# Design review of a minibinder against a DNA packaging protein

The target was a DNA packaging protein with this sequence: MIISIEEGRNALRVDGDYNDDIIKPLIESIPEYLYLTTGHDWDDGKETHPLAKTTAKFVLQLWFDPQTDDSIRLKRTIDGLLVSLTALGRTQNG

The starting binder had this sequence: SQAKREARLARFLRLIGTGFVRKAEALLEEGDPESIRQAYRSSRFPLEDAEEIAEKVGLPEAAERFRRLKSRIEEAYLANQ

Folding the sequences together gives this model.
């Protein structure tokens, strides 16, 4: 897992487990999403890279409760972070 | 590897398609405004991303299914504003 359920609740500013049945599947899908979009495994059993963790939190925020204008800016930011993660993953393999 | 990518794609589609999408469909069947708002809130962008990935890997029937569900959720959300 890239982020824990507790980290996810904090990123979404929600308390308790009321939304866990929505939040858990989103969190579990994020490692697959990052792999498919960057070509690199960010959940490889080592300590999670800070950039991958930040990206995961933004992805969770976008997926859980998209706002209108903030969603467009957030999506653009996520796309830029995915490009950065792709480049970073290549340097870690070499 | 390609085999690893296919396994990761299958897992991603299972998480979005069988668990999460079915939950959104159940909320739409309840029909009350809060359930519809929750379905819209929780599934819109995951369905867009699933559709894009399905198209990229040549699964047009899956992509169409995700697109139709997205449209159904949007229609329900707008009708209940």

Every structure and outcome here reflects a computed view of the interface, and none was measured in a lab.

## R8D+R11Y

The first variant replaced two arginines in the binder's first helix. Arg8 lay against target Glu32 and Tyr35, formed salt bridges with Glu32 and Asp41, and hydrogen-bonded to the Pro31 backbone. Binder Arg11 also paired with target Glu32 and hydrogen-bonded to the Glu28 backbone.

With R8D+R11Y, the binder was predicted to hold the target far less firmly, and the starting design stayed. The variant could not be placed reliably on the target. Removing both positive charges and bringing an aspartate to an acidic patch plausibly explained the loss, though neither replacement was tested alone.

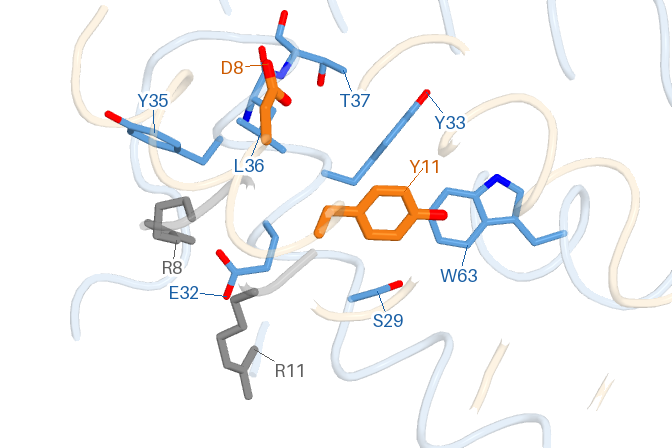
R8D+R11Y is laid onto the earlier design's pose near target Glu32, Tyr35 and Leu36, with old side chains gray, new ones orange and target residues blue. Only one of the repeated predictions is pictured each time, with dashes for its possible hydrogen bonds; some don't hold up in repeat predictions, and the text doesn't count them.

## S42V+D49L

In the binder's second helix, Ser42 grazed target Trp63 and Phe64. Binder Asp49 rested on target Tyr33, hydrogen-bonded to Trp63 and formed a salt bridge with Lys75.

Judging by the prediction, S42V+D49L probably left binding about as tight, and it was not kept. Val42 made no consistent contact, Leu49 lay against target Trp63, and binder Arg11 lost its backbone hydrogen bond. Leucine's nonpolar contact may have offset the missing polar ones.

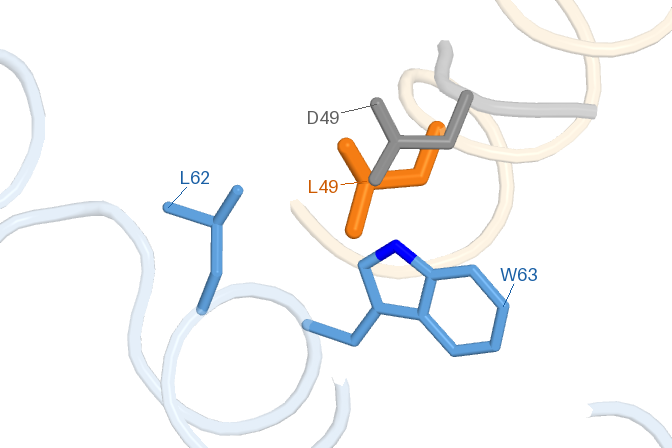
D49L is shown beside target Leu62 and Trp63, with the old binder laid onto the new pose.

## L15I

Leu15, in the binder's first helix, sat against target Glu28 and Ser29. As modelled, L15I likely made the binder neither tighter nor looser than the best design so far, so leucine stayed. Ile15 kept those neighbours and reached target Pro25, while binder Arg11 lost its hydrogen bond to the target's Glu28 backbone. This stretch of target helix seemed to accept either shape of aliphatic side chain.

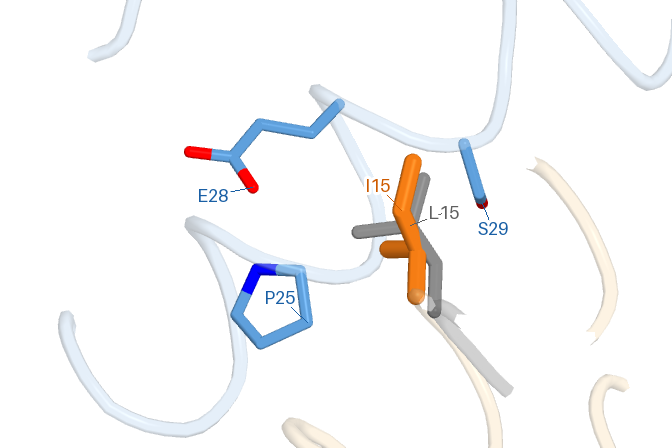
L15I is shown with target Pro25, Glu28 and Ser29.

## R5V+Q38E

Binder Arg5, in the first helix, leaned on target Tyr35, whereas binder Gln38, in the second, had no lasting contact. With R5V+Q38E, the binder was expected to hold the target about as firmly, and the pair was set aside.

Val5 still met target Tyr35, suggesting that a short nonpolar side chain could serve there. Binder Glu38 came close to the similarly charged target Asp65. That repulsion could have masked a benefit from valine, or both replacements could have been neutral.

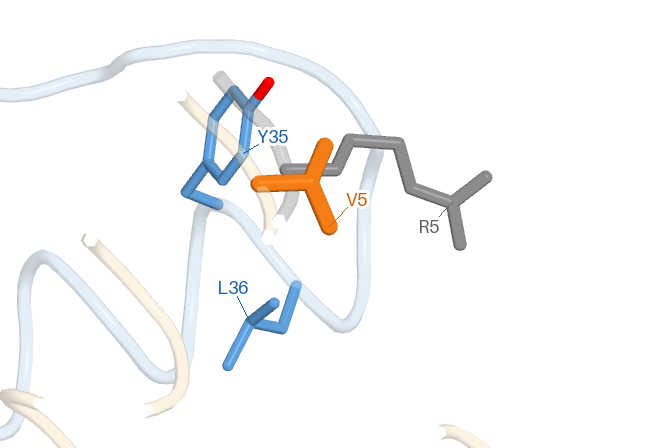
R5V is shown with target Tyr35 and Leu36.

## L9G

Leu9, in the binder's first helix, pressed against target Leu36. In the prediction, L9G probably left the binder gripping the target more tightly, and this variant became the best design so far.

Gly9 only brushed target Leu36, but binder Lys56 gained a hydrogen bond to that residue's backbone. Glycine usually costs helix stability and hydrophobic contact. Here, removing bulk may have let the second helix settle more favorably against the target.

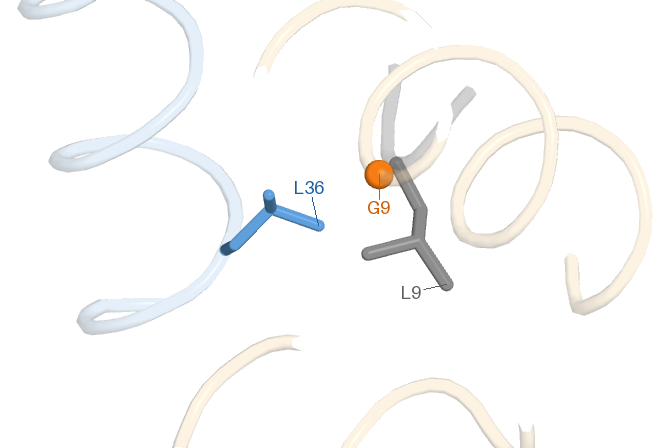
L9G is shown beside target Leu36.

## R41F+K56I

Both positions lay in the binder's second helix, where Arg41 skimmed target Pro66 and Gln67 and Lys56 made the new bond to target Leu36. R41F+K56I likely made no real difference to predicted binding relative to the best design so far, and it was dropped.

Phe41 only grazed target Pro66, Ile56 had no stable contact, and binder Arg5 picked up target Leu36. The Lys56 hydrogen bond thus seemed dispensable, and was probably not the whole explanation for the gain from L9G.

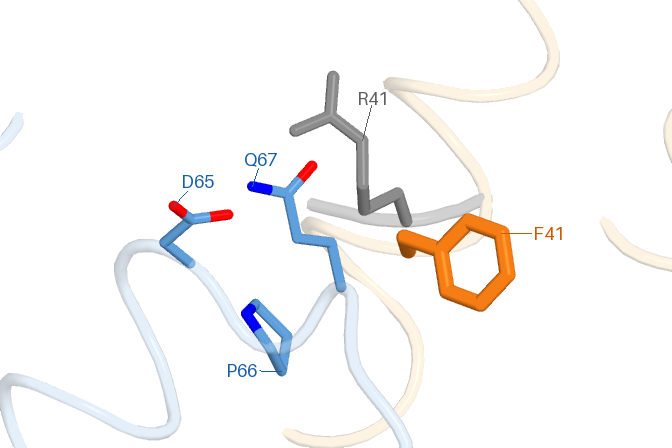
R41F is shown with target Asp65, Pro66 and Gln67.

## F20H

In the best design so far, Phe20 of the first helix made only faint contact with target Leu26 and Trp63. With F20H, the modelled binder held the target about as firmly, and phenylalanine was retained. His20 settled against target Leu26 and hydrogen-bonded to the Trp63 backbone. The cost of taking a polar ring out of water may have cancelled the value of those contacts.

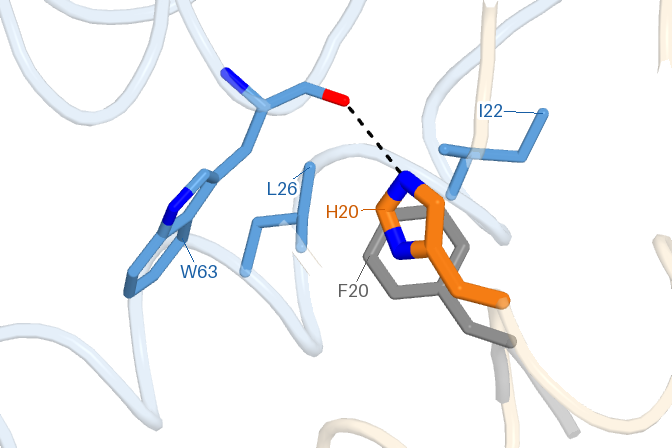
F20H is shown with target Ile22, Leu26 and Trp63.

## I16R+R41L

Binder Ile16, in the first helix, rested on target Trp63, while binder Arg41 lightly touched target Pro66 and Gln67. Probably, I16R+R41L left binding less tight, as computed, and the variant was discarded.

Arg16 lay against target Leu26 and Trp63, Leu41 met target Gln67, and binder Phe45 reached target Ile72. However, binder Pro46 and Asp49 lost their respective packing and hydrogen bond with Trp63, and binder Lys23 left target Ile22. A long, charged side chain may have disturbed the nonpolar patch around Trp63, although a contribution from R41L could not be excluded.

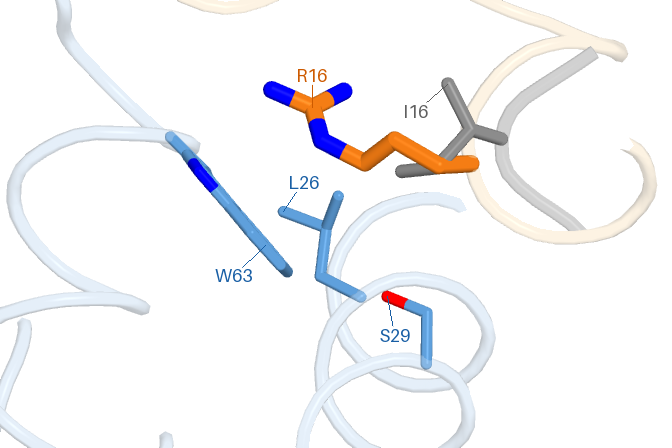
I16R is shown with target Leu26, Ser29 and Trp63.

## K4V+R8Y

Lys4 and Arg8, in the binder's first helix, both touched target Tyr35, and Arg8 also bridged to target Glu32 and Asp41. K4V+R8Y likely made a far looser binder than the best design so far, according to the prediction, and was not carried forward.

No dependable bound arrangement emerged. Like R8D+R11Y, this variant removed Arg8, which pointed to its salt bridges as important, since tyrosine could not supply their charge. Both variants also changed another residue, so this remained an inference.

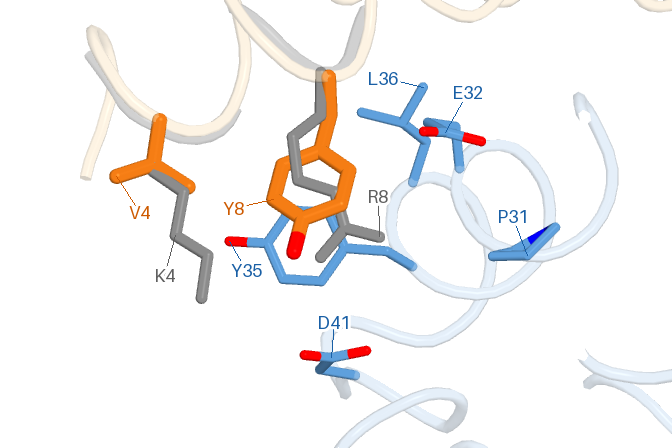
K4V+R8Y is shown with target Pro31, Glu32, Tyr35, Leu36 and Asp41.

## F12L

Phe12, in the binder's first helix, nestled among target Ser29, Glu32, Tyr33 and Trp63. With F12L, the binder was predicted to hold the target much less firmly, so Phe12 stayed.

The variant's position on the target was too uncertain to assign contacts. Because this replacement came alone, the loss could be traced to position 12. Hydrophobicity was apparently not enough, and the site probably needed a broad, flat ring beside the target's aromatic residues.

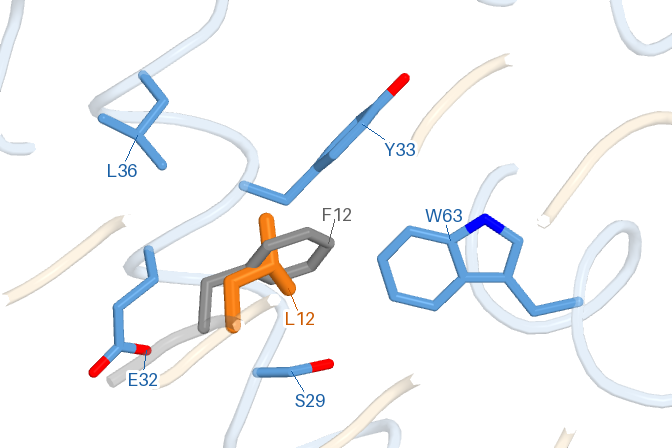
F12L is shown with target Ser29, Glu32, Tyr33, Leu36 and Trp63.

## F12H+S42T

This variant replaced binder Phe12, in that same site, together with binder Ser42, which brushed target Trp63 and Pro66. As modelled, F12H+S42T probably left binding far less tight, and neither replacement was kept.

His12 contacted target Glu32, Tyr33, Leu36 and Trp63 but not Ser29, and binder Thr42 met target Phe64. Given the F12L result and the earlier tolerance of Val42, histidine was the likelier cause, though it was not isolated. Its smaller, more polar ring may have filled the site poorly despite touching similar neighbours.

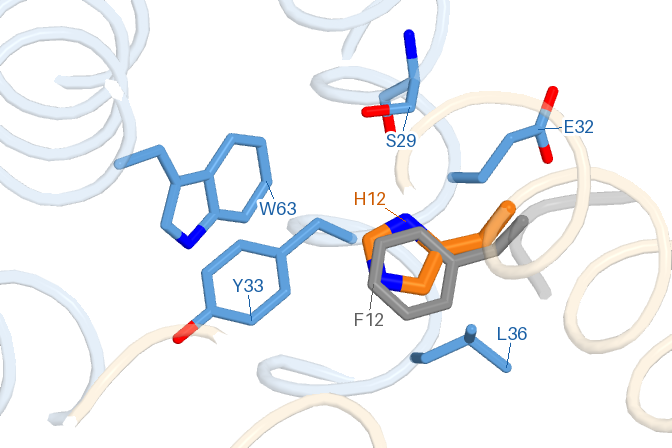
F12H is shown with target Ser29, Glu32, Tyr33, Leu36 and Trp63.

## R41E

Binder Arg41 had only glancing contact with Pro66 and Gln67 in a target loop. R41E likely made the binder neither tighter nor looser in the prediction, and the best design so far stood. Glu41 merely skimmed target Pro66. Tolerance of a reversed charge suggested that this side chain faced mostly solvent in this design.

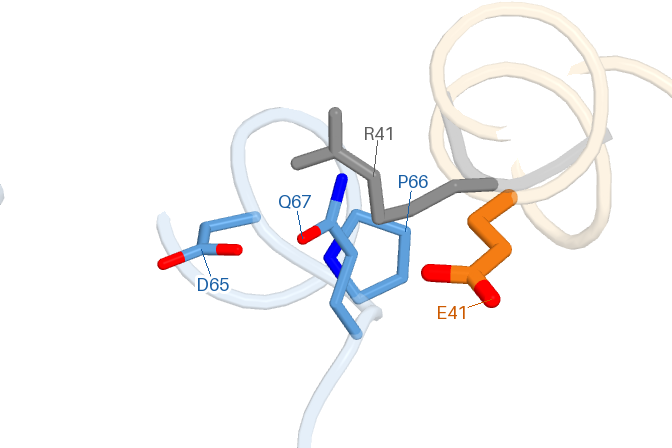
R41E is shown with target Asp65, Pro66 and Gln67.

## P46L

Pro46 sat within the binder's second helix, against target Trp63. With P46L, the binder was computed to hold the target far more firmly, and the replacement joined L9G in the best design so far.

Leu46 also lay against Trp63, while binder Ile16 lost its contact there, so the contacts did not explain the gain. Leucine may have steadied the helix or covered the tryptophan better in this particular sequence background.

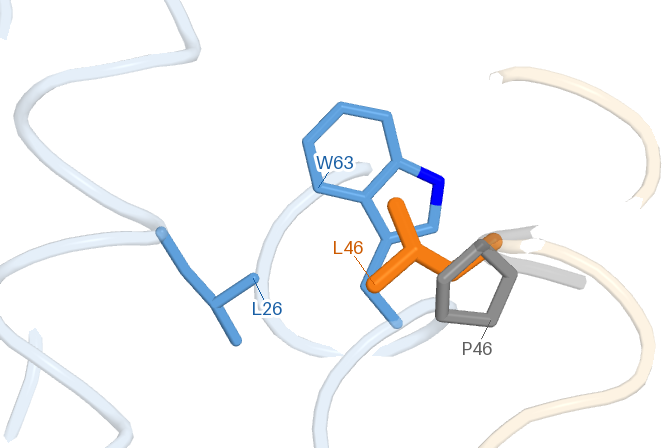
P46L is shown with target Leu26 and Trp63.

## R5V+R22P

In the binder's first helix, Arg5 leaned on target Tyr35 and Arg22 had no consistent target contact. Probably, R5V+R22P left the modelled binder attached more tightly, and both replacements were carried forward.

Val5 only grazed target Tyr35 and Leu36, and Pro22 made no lasting contact. The gains came elsewhere: binder Arg8 reached target Leu36, binder Lys23 met target Asp21, and binder Ser42 hydrogen-bonded to the target's Phe64 backbone. Proline may have reshaped the first helix, or valine allowed a closer approach. R5V had brought no gain alongside Q38E, but neither variant isolated it.

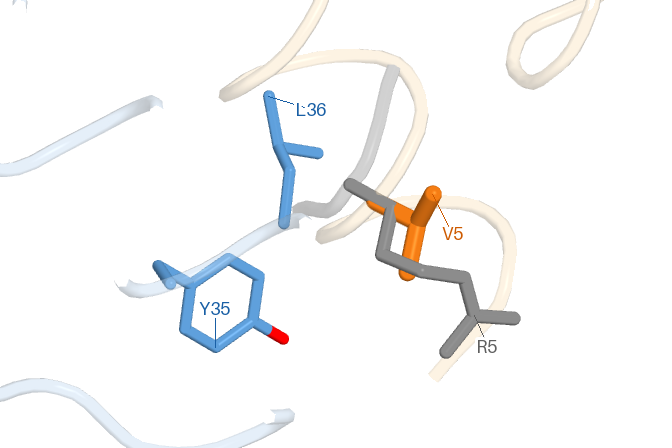
R5V is shown with target Tyr35 and Leu36.

## F20E+K56M

Binder Phe20 now rested on target Ile22, and binder Lys56 still bonded to the target's Leu36 backbone. F20E+K56M likely left predicted affinity level with the best design so far, and it was not adopted.

Glu20 kept the Ile22 contact, binder Met56 and Val5 lay against target Leu36, and binder Phe45 reached target Lys75. The contacts just gained by binder Arg8, Lys23 and Ser42 disappeared. Either the new packing compensated or those contacts mattered little.

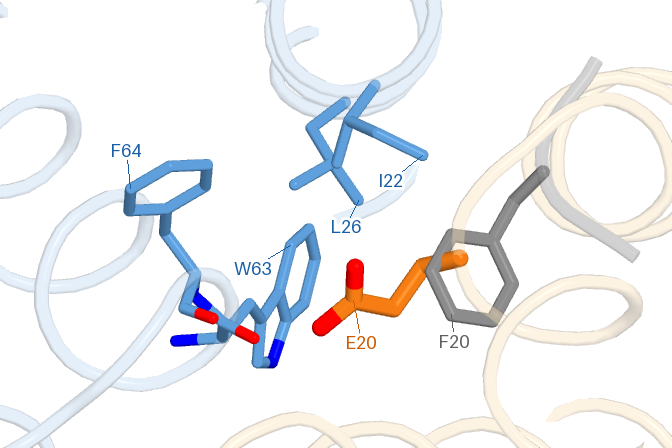
F20E is shown with target Ile22, Leu26, Trp63 and Phe64.

## L46P

This variant restored proline in place of binder Leu46, which now touched target Leu26 and Trp63. With L46P, the binder was predicted to hold the target about as firmly, and leucine stayed.

Pro46 kept both neighbours. Binder Ile16 gained target Ser29, and binder Phe20 gained target Pro25 and Leu26, while the binder's Ser42 hydrogen bond and Asp49 salt bridge were lost. The earlier large gain therefore did not reflect a fixed need for leucine. With Val5 and Pro22 present, the binder may have had another comparably good way to sit.

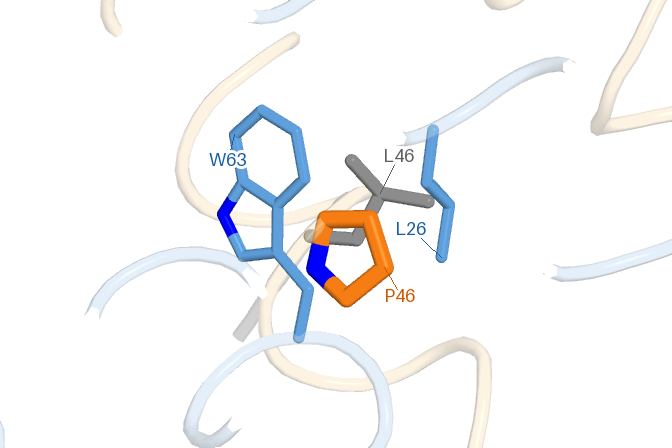
L46P is shown with target Leu26 and Trp63.

## D49S

Binder Asp49 still touched target Tyr33, hydrogen-bonded to Trp63 and paired with Lys75. D49S probably left computed binding about as tight, and it was not kept.

Ser49 contacted target Tyr33 and Trp63 and preserved the hydrogen bond, without the salt bridge. Binder Phe45 reached target Lys75, while binder Ser42 and Lys56 lost their bonds to the target backbone. Together with the Leu49 variant, this suggested that a negative charge here was optional.

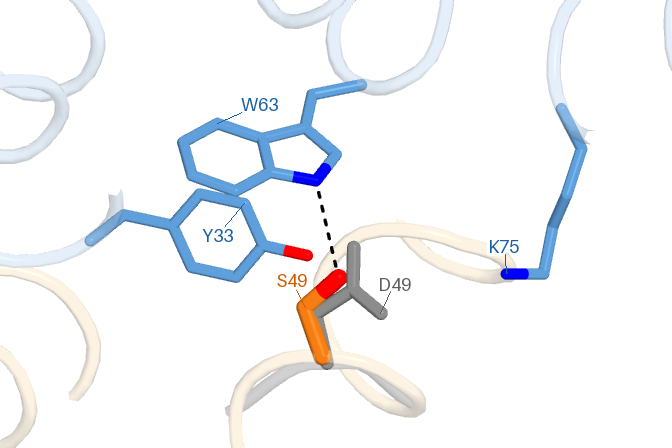
D49S is shown with target Tyr33, Trp63 and Lys75.

## R5V+L9G+R22P+P46L

The best design overall carried these four replacements. Its interface was modelled with confidence, and it was predicted to bind far more tightly than the starting design.

Its sequence was: SQAKVEARGARFLRLIGTGFVPKAEALLEEGDPESIRQAYRSSRFLLEDAEEIAEKVGLPEAAERFRRLKSRIEEAYLANQ

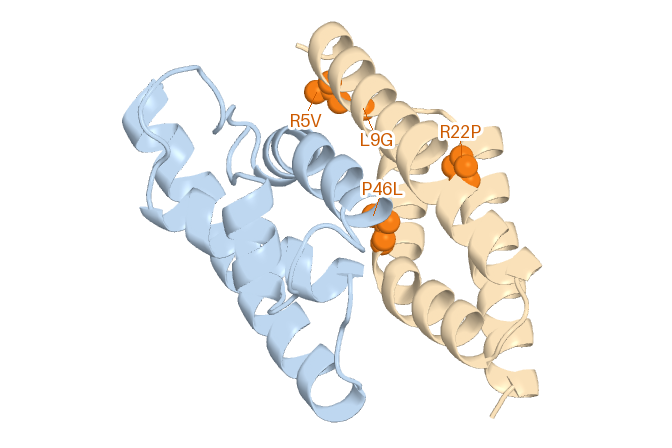
The whole final complex is shown with the target pale blue, the binder pale orange and the side chains that differ from the start as orange spheres.

## What the predictions favored

The predictions most clearly favored phenylalanine at binder position 12, beside target Tyr33 and Trp63. They also favored positive charge facing target Glu32 and Asp41, supplied by binder Arg8 with Arg11 alongside, while binder Lys4 lay against target Tyr35. Variants that removed Arg8 or put a smaller or more polar residue at position 12 fared far worse. Arginine at binder position 16, next to target Trp63, also looked worth avoiding.

Predicted gains came from glycine at binder position 9, from Val5 together with Pro22, and from Leu46 against target Trp63, although leucine's advantage depended on the surrounding sequence. Binder position 15 accepted leucine or isoleucine, and positions 20, 41, 49 and 56 tolerated quite different chemistry. Binder Phe45, against target Leu62, Pro66 and Ser71, and binder Ile53, against target Tyr33 and Leu36, supplied nonpolar contacts but were never varied. Overall, the predictions favored keeping the aromatic anchor and its neighbouring arginines while adjusting side-chain bulk around them.